# Antibody substitutions at the interface with a LexA DNA-binding domain

The target is a LexA repressor DNA-binding domain-containing protein from an unclassified Asticcacaulis.

Target sequence: MTPRERDCLSAIRQLSRDGLSPSYAAIGAAIGIVSRSGVARLVEGLERQGRVVRDPRRAHGITVIDPVRVEIGRLVAAYGPHAVREAVREAAGEVA

Starting antibody Fv, each chain numbered sequentially: VH: EVQLVESGGGLVQPGGSLRLSCAASGFTISDKAIHWVRQAPGKGLEWVAAIDVGDGDTYYADSVKGRFTISADTSKNTAYLQMNSLRAEDTAVYYCSREMGITGISVWGQGTLVTVSS VL: DIQMTQSPSSLSASVGDRVTITCRASQDIENVLAWYQQKPGKAPKLLIYSATKLQSGVPSRFSGSRSGTDFTLTISSLQPEDFATYYCQQLYSEVHTFGQGTKVEIK

All structures and binding outcomes described here are computed predictions rather than measurements.

## Heavy-chain D52H with light-chain E30P and Y92S

Heavy-chain Asp52 rests against target Ile33 and Val34 and hydrogen-bonds to the backbone of Val34 and Ser35. Light-chain Glu30 bonds to target Ser23, while light-chain Tyr92 contacts target Ala25 and makes a backbone hydrogen bond to Arg36.

Computed binding is far weaker than for the starting design, which remains the reference. No reliable pose emerges, perhaps because several anchors change together.

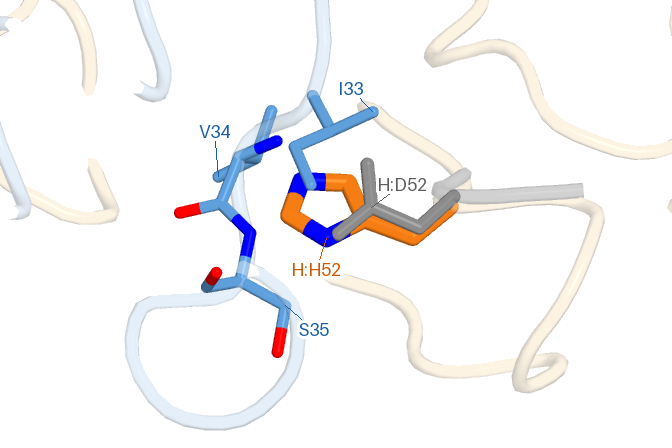
Heavy-chain D52H, superposed near target Ile33, Val34 and Ser35, with the old side chain gray, the new orange and the target blue. In every panel, a dashed line is a polar contact in that particular model; the text counts only contacts that most of the models share.

## Heavy-chain D52Y and D55Y

Tyrosines replace Asp52, beside the target's Ile33–Ser35 loop, and Asp55, which forms a salt bridge with target Arg41.

With these substitutions, the complex is predicted to form far less readily, and the reference stands. The placement becomes uncertain. Tyrosine cannot supply the lost charge and may crowd the loop.

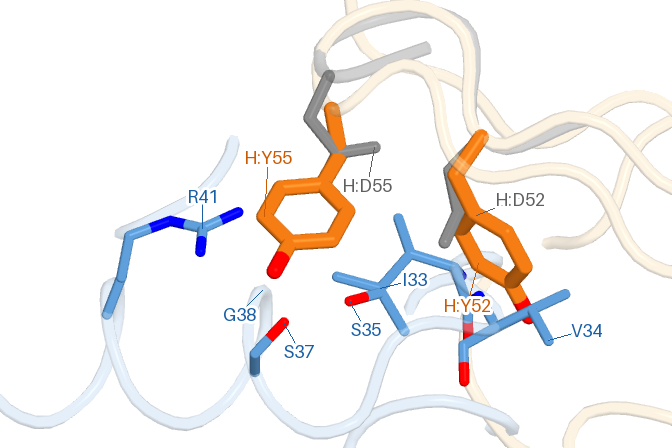
Heavy-chain D52Y and D55Y, superposed near target Ile33–Ser35 and Arg41.

## Heavy-chain E99R and I102A

Glu99 only grazes target Gly32, whereas Ile102 lies against target Gln14 and Ala30.

The modelled variant seems to bind less strongly than the reference and is dropped. Arg99 remains marginal. Ala102 meets target Ala11 and shares a backbone hydrogen bond with Ala30, but no longer reaches Gln14, and heavy-chain Thr103 leaves target Asp7. Alanine may be too small here, although the charge reversal could also contribute.

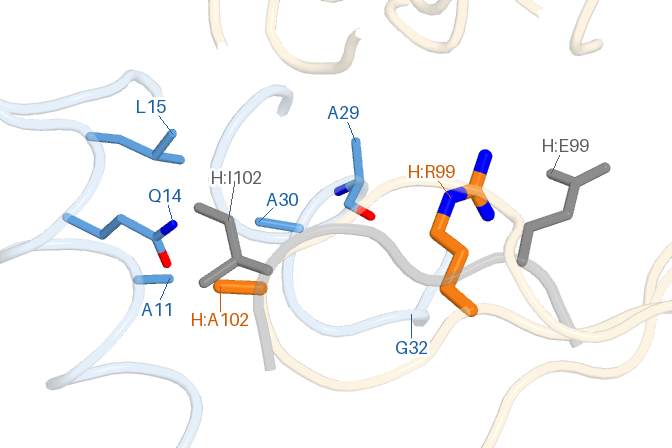
Heavy-chain I102A and E99R near target Ala11, Gln14, Ala30 and Gly32.

## Heavy-chain I102M with light-chain V32I

Heavy-chain Ile102, against target Gln14 and Ala30, becomes methionine. Light-chain Val32, against target Ala25 and Ala26, becomes isoleucine.

Predicted binding is stronger in this variant, which becomes the reference. Met102 spans target Ala26, Ala29 and Ala30, while Ile32 keeps valine's partners. Heavy-chain Asp57 gains a salt bridge to target Arg41, and heavy-chain Tyr59 a hydrogen bond to target Ser35, although heavy-chain Thr103 leaves target Asp7. Longer nonpolar side chains plausibly cover the alanine-rich helix better, but their contributions cannot be separated.

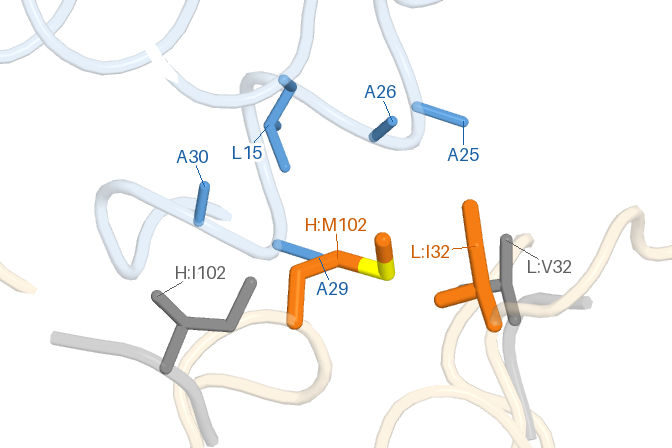
Heavy-chain I102M and light-chain V32I, superposed near target Ala25, Ala26, Ala29 and Ala30.

## Heavy-chain K32D, D57K and G101H

Lys32 now only brushes target Asp7, Ile31 and Gly32. Asp57 bonds to target Ser35 and Arg41, and Gly101 shares a backbone hydrogen bond with target Ala29.

The predicted complex is far looser than the reference's, and the substitutions are discarded. No dependable pose remains. Repulsion is a plausible cause, since both reversals would bring like charges together, at target Asp7 and Arg41.

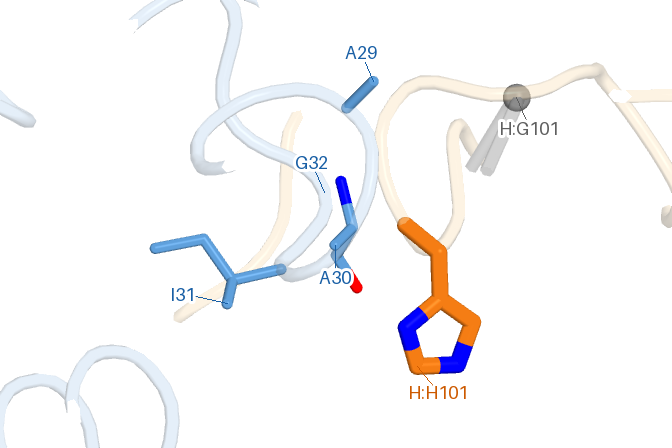
Heavy-chain G101H, superposed near target Ala29–Gly32.

## Heavy-chain G54H with light-chain E94M

Heavy-chain Gly54 scarcely reaches target Arg4. Light-chain Glu94 contacts target Val34 and hydrogen-bonds to the backbone of Arg36.

The calculation gives much weaker binding, so the reference is kept. The variant finds no convincing placement. Methionine cannot replace the carboxylate's hydrogen bond, and histidine may fit poorly beside the arginine.

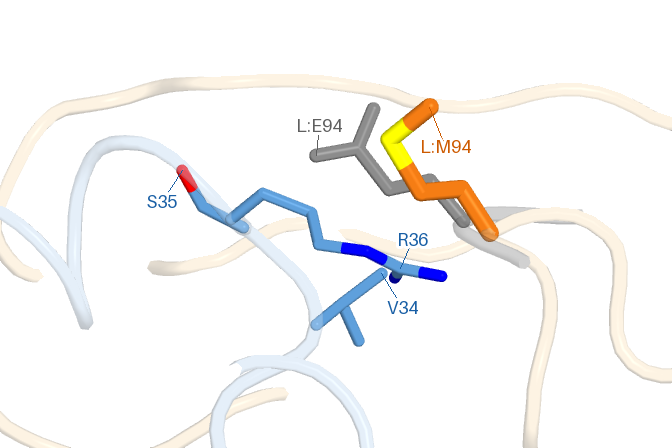
Light-chain E94M near target Val34, Ser35 and Arg36.

## Heavy-chain D55E with light-chain E94V

Heavy-chain Asp55 now bridges target Arg4 and Arg41, and light-chain Glu94 is the residue bonded to the target's Arg36 backbone.

Given these substitutions, the complex is expected to form less readily, and neither is retained. Glu55 preserves both salt bridges. Val94 still touches target Val34 but loses the hydrogen bond. The bonds from heavy-chain Asp57 to target Arg41 and heavy-chain Tyr59 to target Ser35 also disappear, so a weakened polar network probably explains the decline.

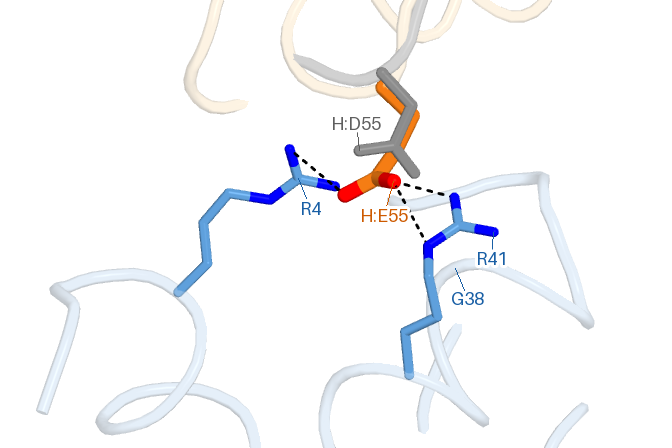
Heavy-chain D55E near target Arg4, Gly38 and Arg41.

## Heavy-chain A33H and M100V

Ala33 shares a backbone hydrogen bond with target Gly32, and Met100 lies across target Ile31 and Gly32.

In the model, this variant appears to bind far less strongly than the reference and is set aside. Its pose is unresolved. Histidine may obstruct the close backbone approach, while valine may lack methionine's reach.

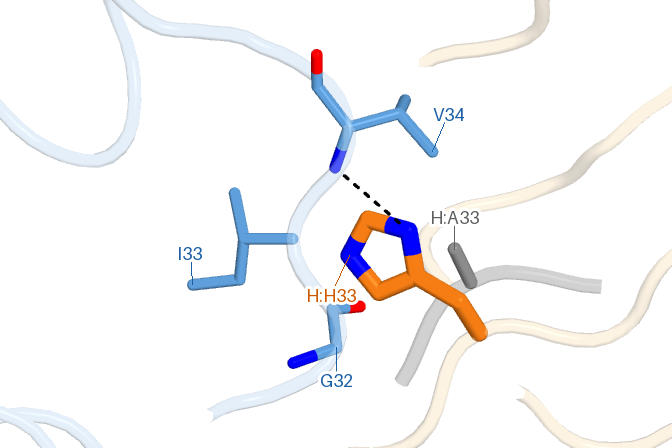
Heavy-chain A33H near target Gly32, Ile33 and Val34.

## Heavy-chain G54E and G101F

Two glycines acquire side chains: Gly54, at the edge of target Arg4, and Gly101, whose backbone bonds to target Ala29.

The variant's predicted association is stronger, making it the reference. Glu54 lies along target Arg4 and forms a salt bridge with it. Phe101 keeps the backbone bond and adds packing against Ala29. Heavy-chain Met102 exchanges target Ala29 for Asp7, and heavy-chain Ala33 gains contact with target Ile33. Charge pairing and added nonpolar cover may both help.

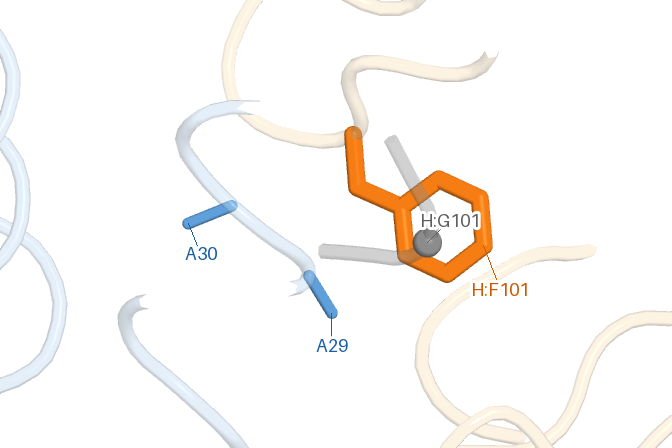
Heavy-chain G101F, superposed near target Ala29 and Ala30.

## Heavy-chain M102V with light-chain Y92F

Heavy-chain Met102 now reaches target Asp7, Ser10, Ala11, Gln14 and Ala30. Light-chain Tyr92 rests on target Ala25 and Arg36.

This complex is predicted to be looser, leaving the reference unchanged. Both backbone hydrogen bonds at these positions survive, but Val102 reaches only target Ala11 and Ala30, and Phe92 no longer lies against target Arg36. As with alanine earlier, a short side chain at 102 probably leaves surface uncovered, though the missing tyrosine hydroxyl may matter too.

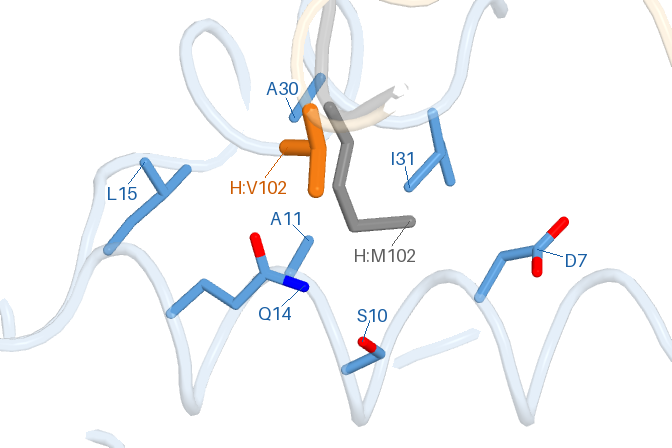
Heavy-chain M102V near target Asp7, Ser10, Ala11, Gln14 and Ala30.

## Heavy-chain D55P and D57Y with light-chain Y92D

Heavy-chain Asp55 pairs with target Arg4 and Arg41, and heavy-chain Asp57 with target Ser35 and Arg41. Light-chain Tyr92 covers target Ala25 and Arg36.

Computed affinity falls sharply, and the reference holds. No trustworthy pose is obtained. Removing both acidic partners of Arg41 is a likely cause, possibly compounded by proline's rigidity and the loss of the ring at light-chain 92.

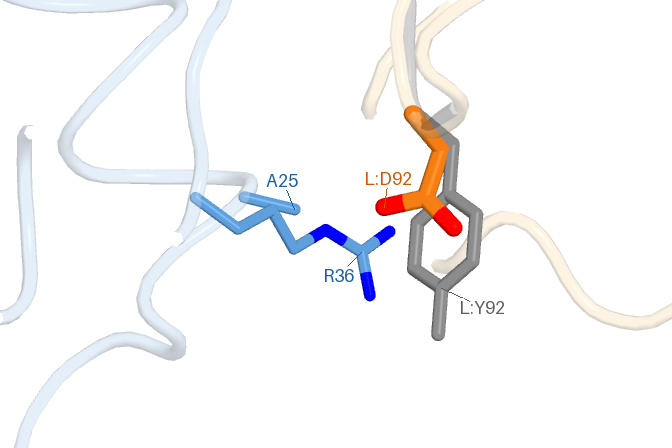
Light-chain Y92D, superposed near target Ala25 and Arg36.

## Heavy-chain E99H with light-chain I32L and K53T

Heavy-chain Glu99 skims target Gly32. Light-chain Ile32 contacts target Ala25 and Ala26, and light-chain Lys53 sits near the similarly charged target Arg17.

With these changes, the complex is predicted to form more readily, and the variant becomes the reference. His99 stays peripheral, Leu32 keeps the same partners, and Thr53 makes no consistent contact. Relief of repulsion from Arg17 is plausible, but the contacts otherwise explain little.

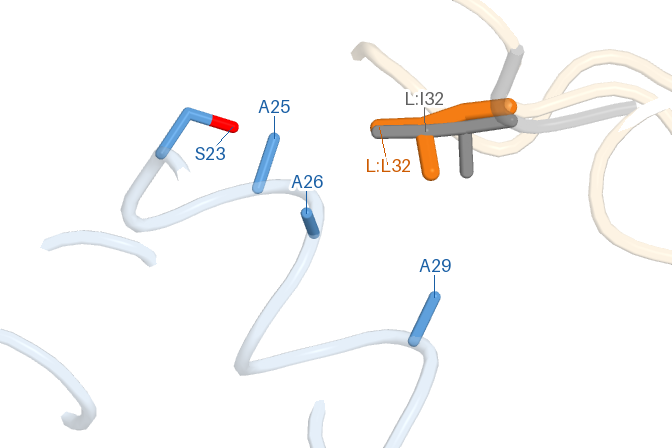
Light-chain I32L near target Ser23, Ala25, Ala26 and Ala29.

## Heavy-chain D31S with light-chain L32K and Y92W

Heavy-chain Asp31 contacts target Arg4, including through a backbone hydrogen bond, and lies near the like-charged target Asp7. Light-chain Leu32 covers target Ala25 and Ala26, while light-chain Tyr92 meets target Ala25 and Arg36.

The variant seems, by prediction, to bind much less strongly than the reference and is not kept. Its position cannot be assigned reliably. Lysine probably suits the nonpolar alanines poorly, although no single substitution can be blamed.

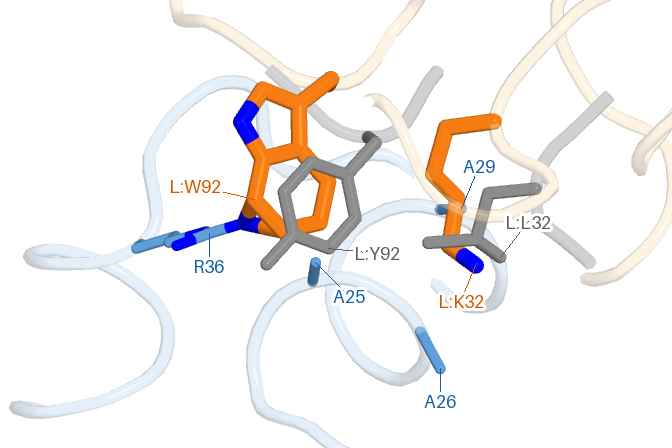
Light-chain Y92W and L32K near target Ala25, Ala26, Ala29 and Arg36.

## Heavy-chain A33L with light-chain Y92W

Heavy-chain Ala33 bonds to the target's Gly32 backbone and touches Ile33. Light-chain Tyr92 again adjoins target Ala25 and Arg36.

Modelled binding is weaker than in the reference, which is retained. The pose shifts: Leu33 contacts target Ile33 and Val34 but loses the Gly32 bond, and heavy-chain Asp52 gives up its bond to target Val34 while gaining a salt bridge to Arg4. Trp92 keeps its backbone bond to target Arg36 without lying against it. Bulk at heavy-chain 33 may displace the target loop, as suspected for histidine.

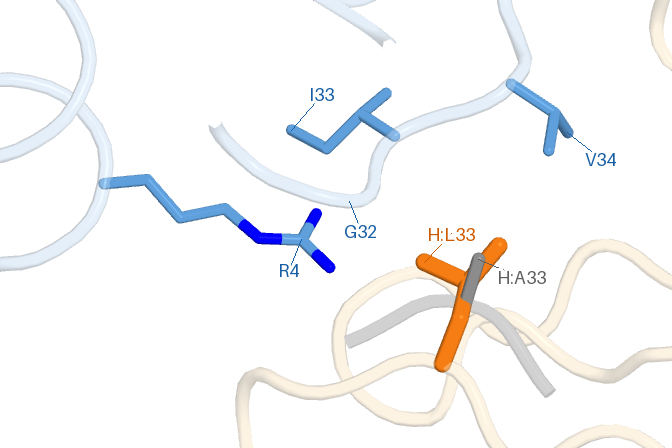
Heavy-chain A33L near target Arg4 and Gly32–Val34.

## Heavy-chain H35F and D52S

His35 only just reaches target Val34, while Asp52 holds the target's Ile33–Ser35 loop.

The predicted complex is far looser than with the reference, and both substitutions are rejected. Phe35 meets target Ile33, but Ser52 abandons the loop and bonds to target Arg4. Histidine, tyrosine and serine at 52 all accompany large predicted losses, suggesting that the carboxylate matters, though none is tested alone.

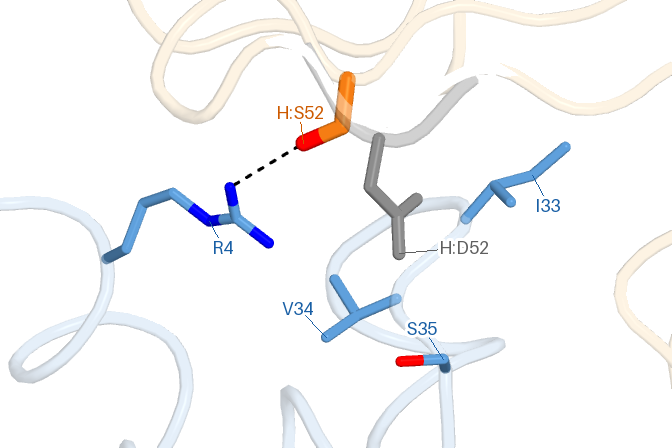
Heavy-chain D52S near target Arg4 and Ile33–Ser35.

## The resulting design

The best design carries heavy-chain G54E, E99H, G101F and I102M with light-chain V32L and K53T. It has a confidently modelled interface and is predicted to bind far better than the start.

Final sequence: VH: EVQLVESGGGLVQPGGSLRLSCAASGFTISDKAIHWVRQAPGKGLEWVAAIDVEDGDTYYADSVKGRFTISADTSKNTAYLQMNSLRAEDTAVYYCSRHMFMTGISVWGQGTLVTVSS VL: DIQMTQSPSSLSASVGDRVTITCRASQDIENLLAWYQQKPGKAPKLLIYSATTLQSGVPSRFSGSRSGTDFTLTISSLQPEDFATYYCQQLYSEVHTFGQGTKVEIK

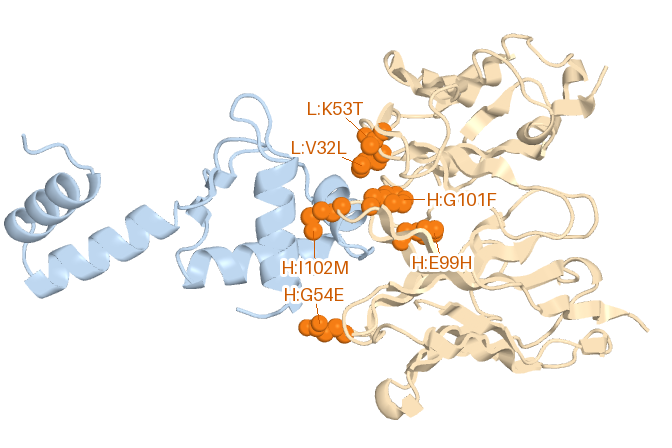
The final complex, with the target pale blue, the antibody pale orange and side chains differing from the start as orange spheres.

## What the target asks of a binder

Although every substitution is tested in combination, the predictions favor acidic residues at heavy-chain 54, 55 and 57, facing target Arg4 and Arg41. They also favor heavy-chain Asp52 and Tyr59 and light-chain Glu94 as hydrogen-bonding partners for the target's Val34–Arg36 stretch, with a small heavy-chain Ala33 allowing close approach to target Gly32.

Against the target's helices, the preferred side chains are largely nonpolar: methionines at heavy-chain 100 and 102, phenylalanine at heavy-chain 101, leucine at light-chain 32 and tyrosine at light-chain 92. The predictions argue against enlarging heavy-chain 33, shortening heavy-chain 102, removing the anchoring carboxylates, or placing positive charge beside the target's arginines or against its Ala25–Ala26 patch.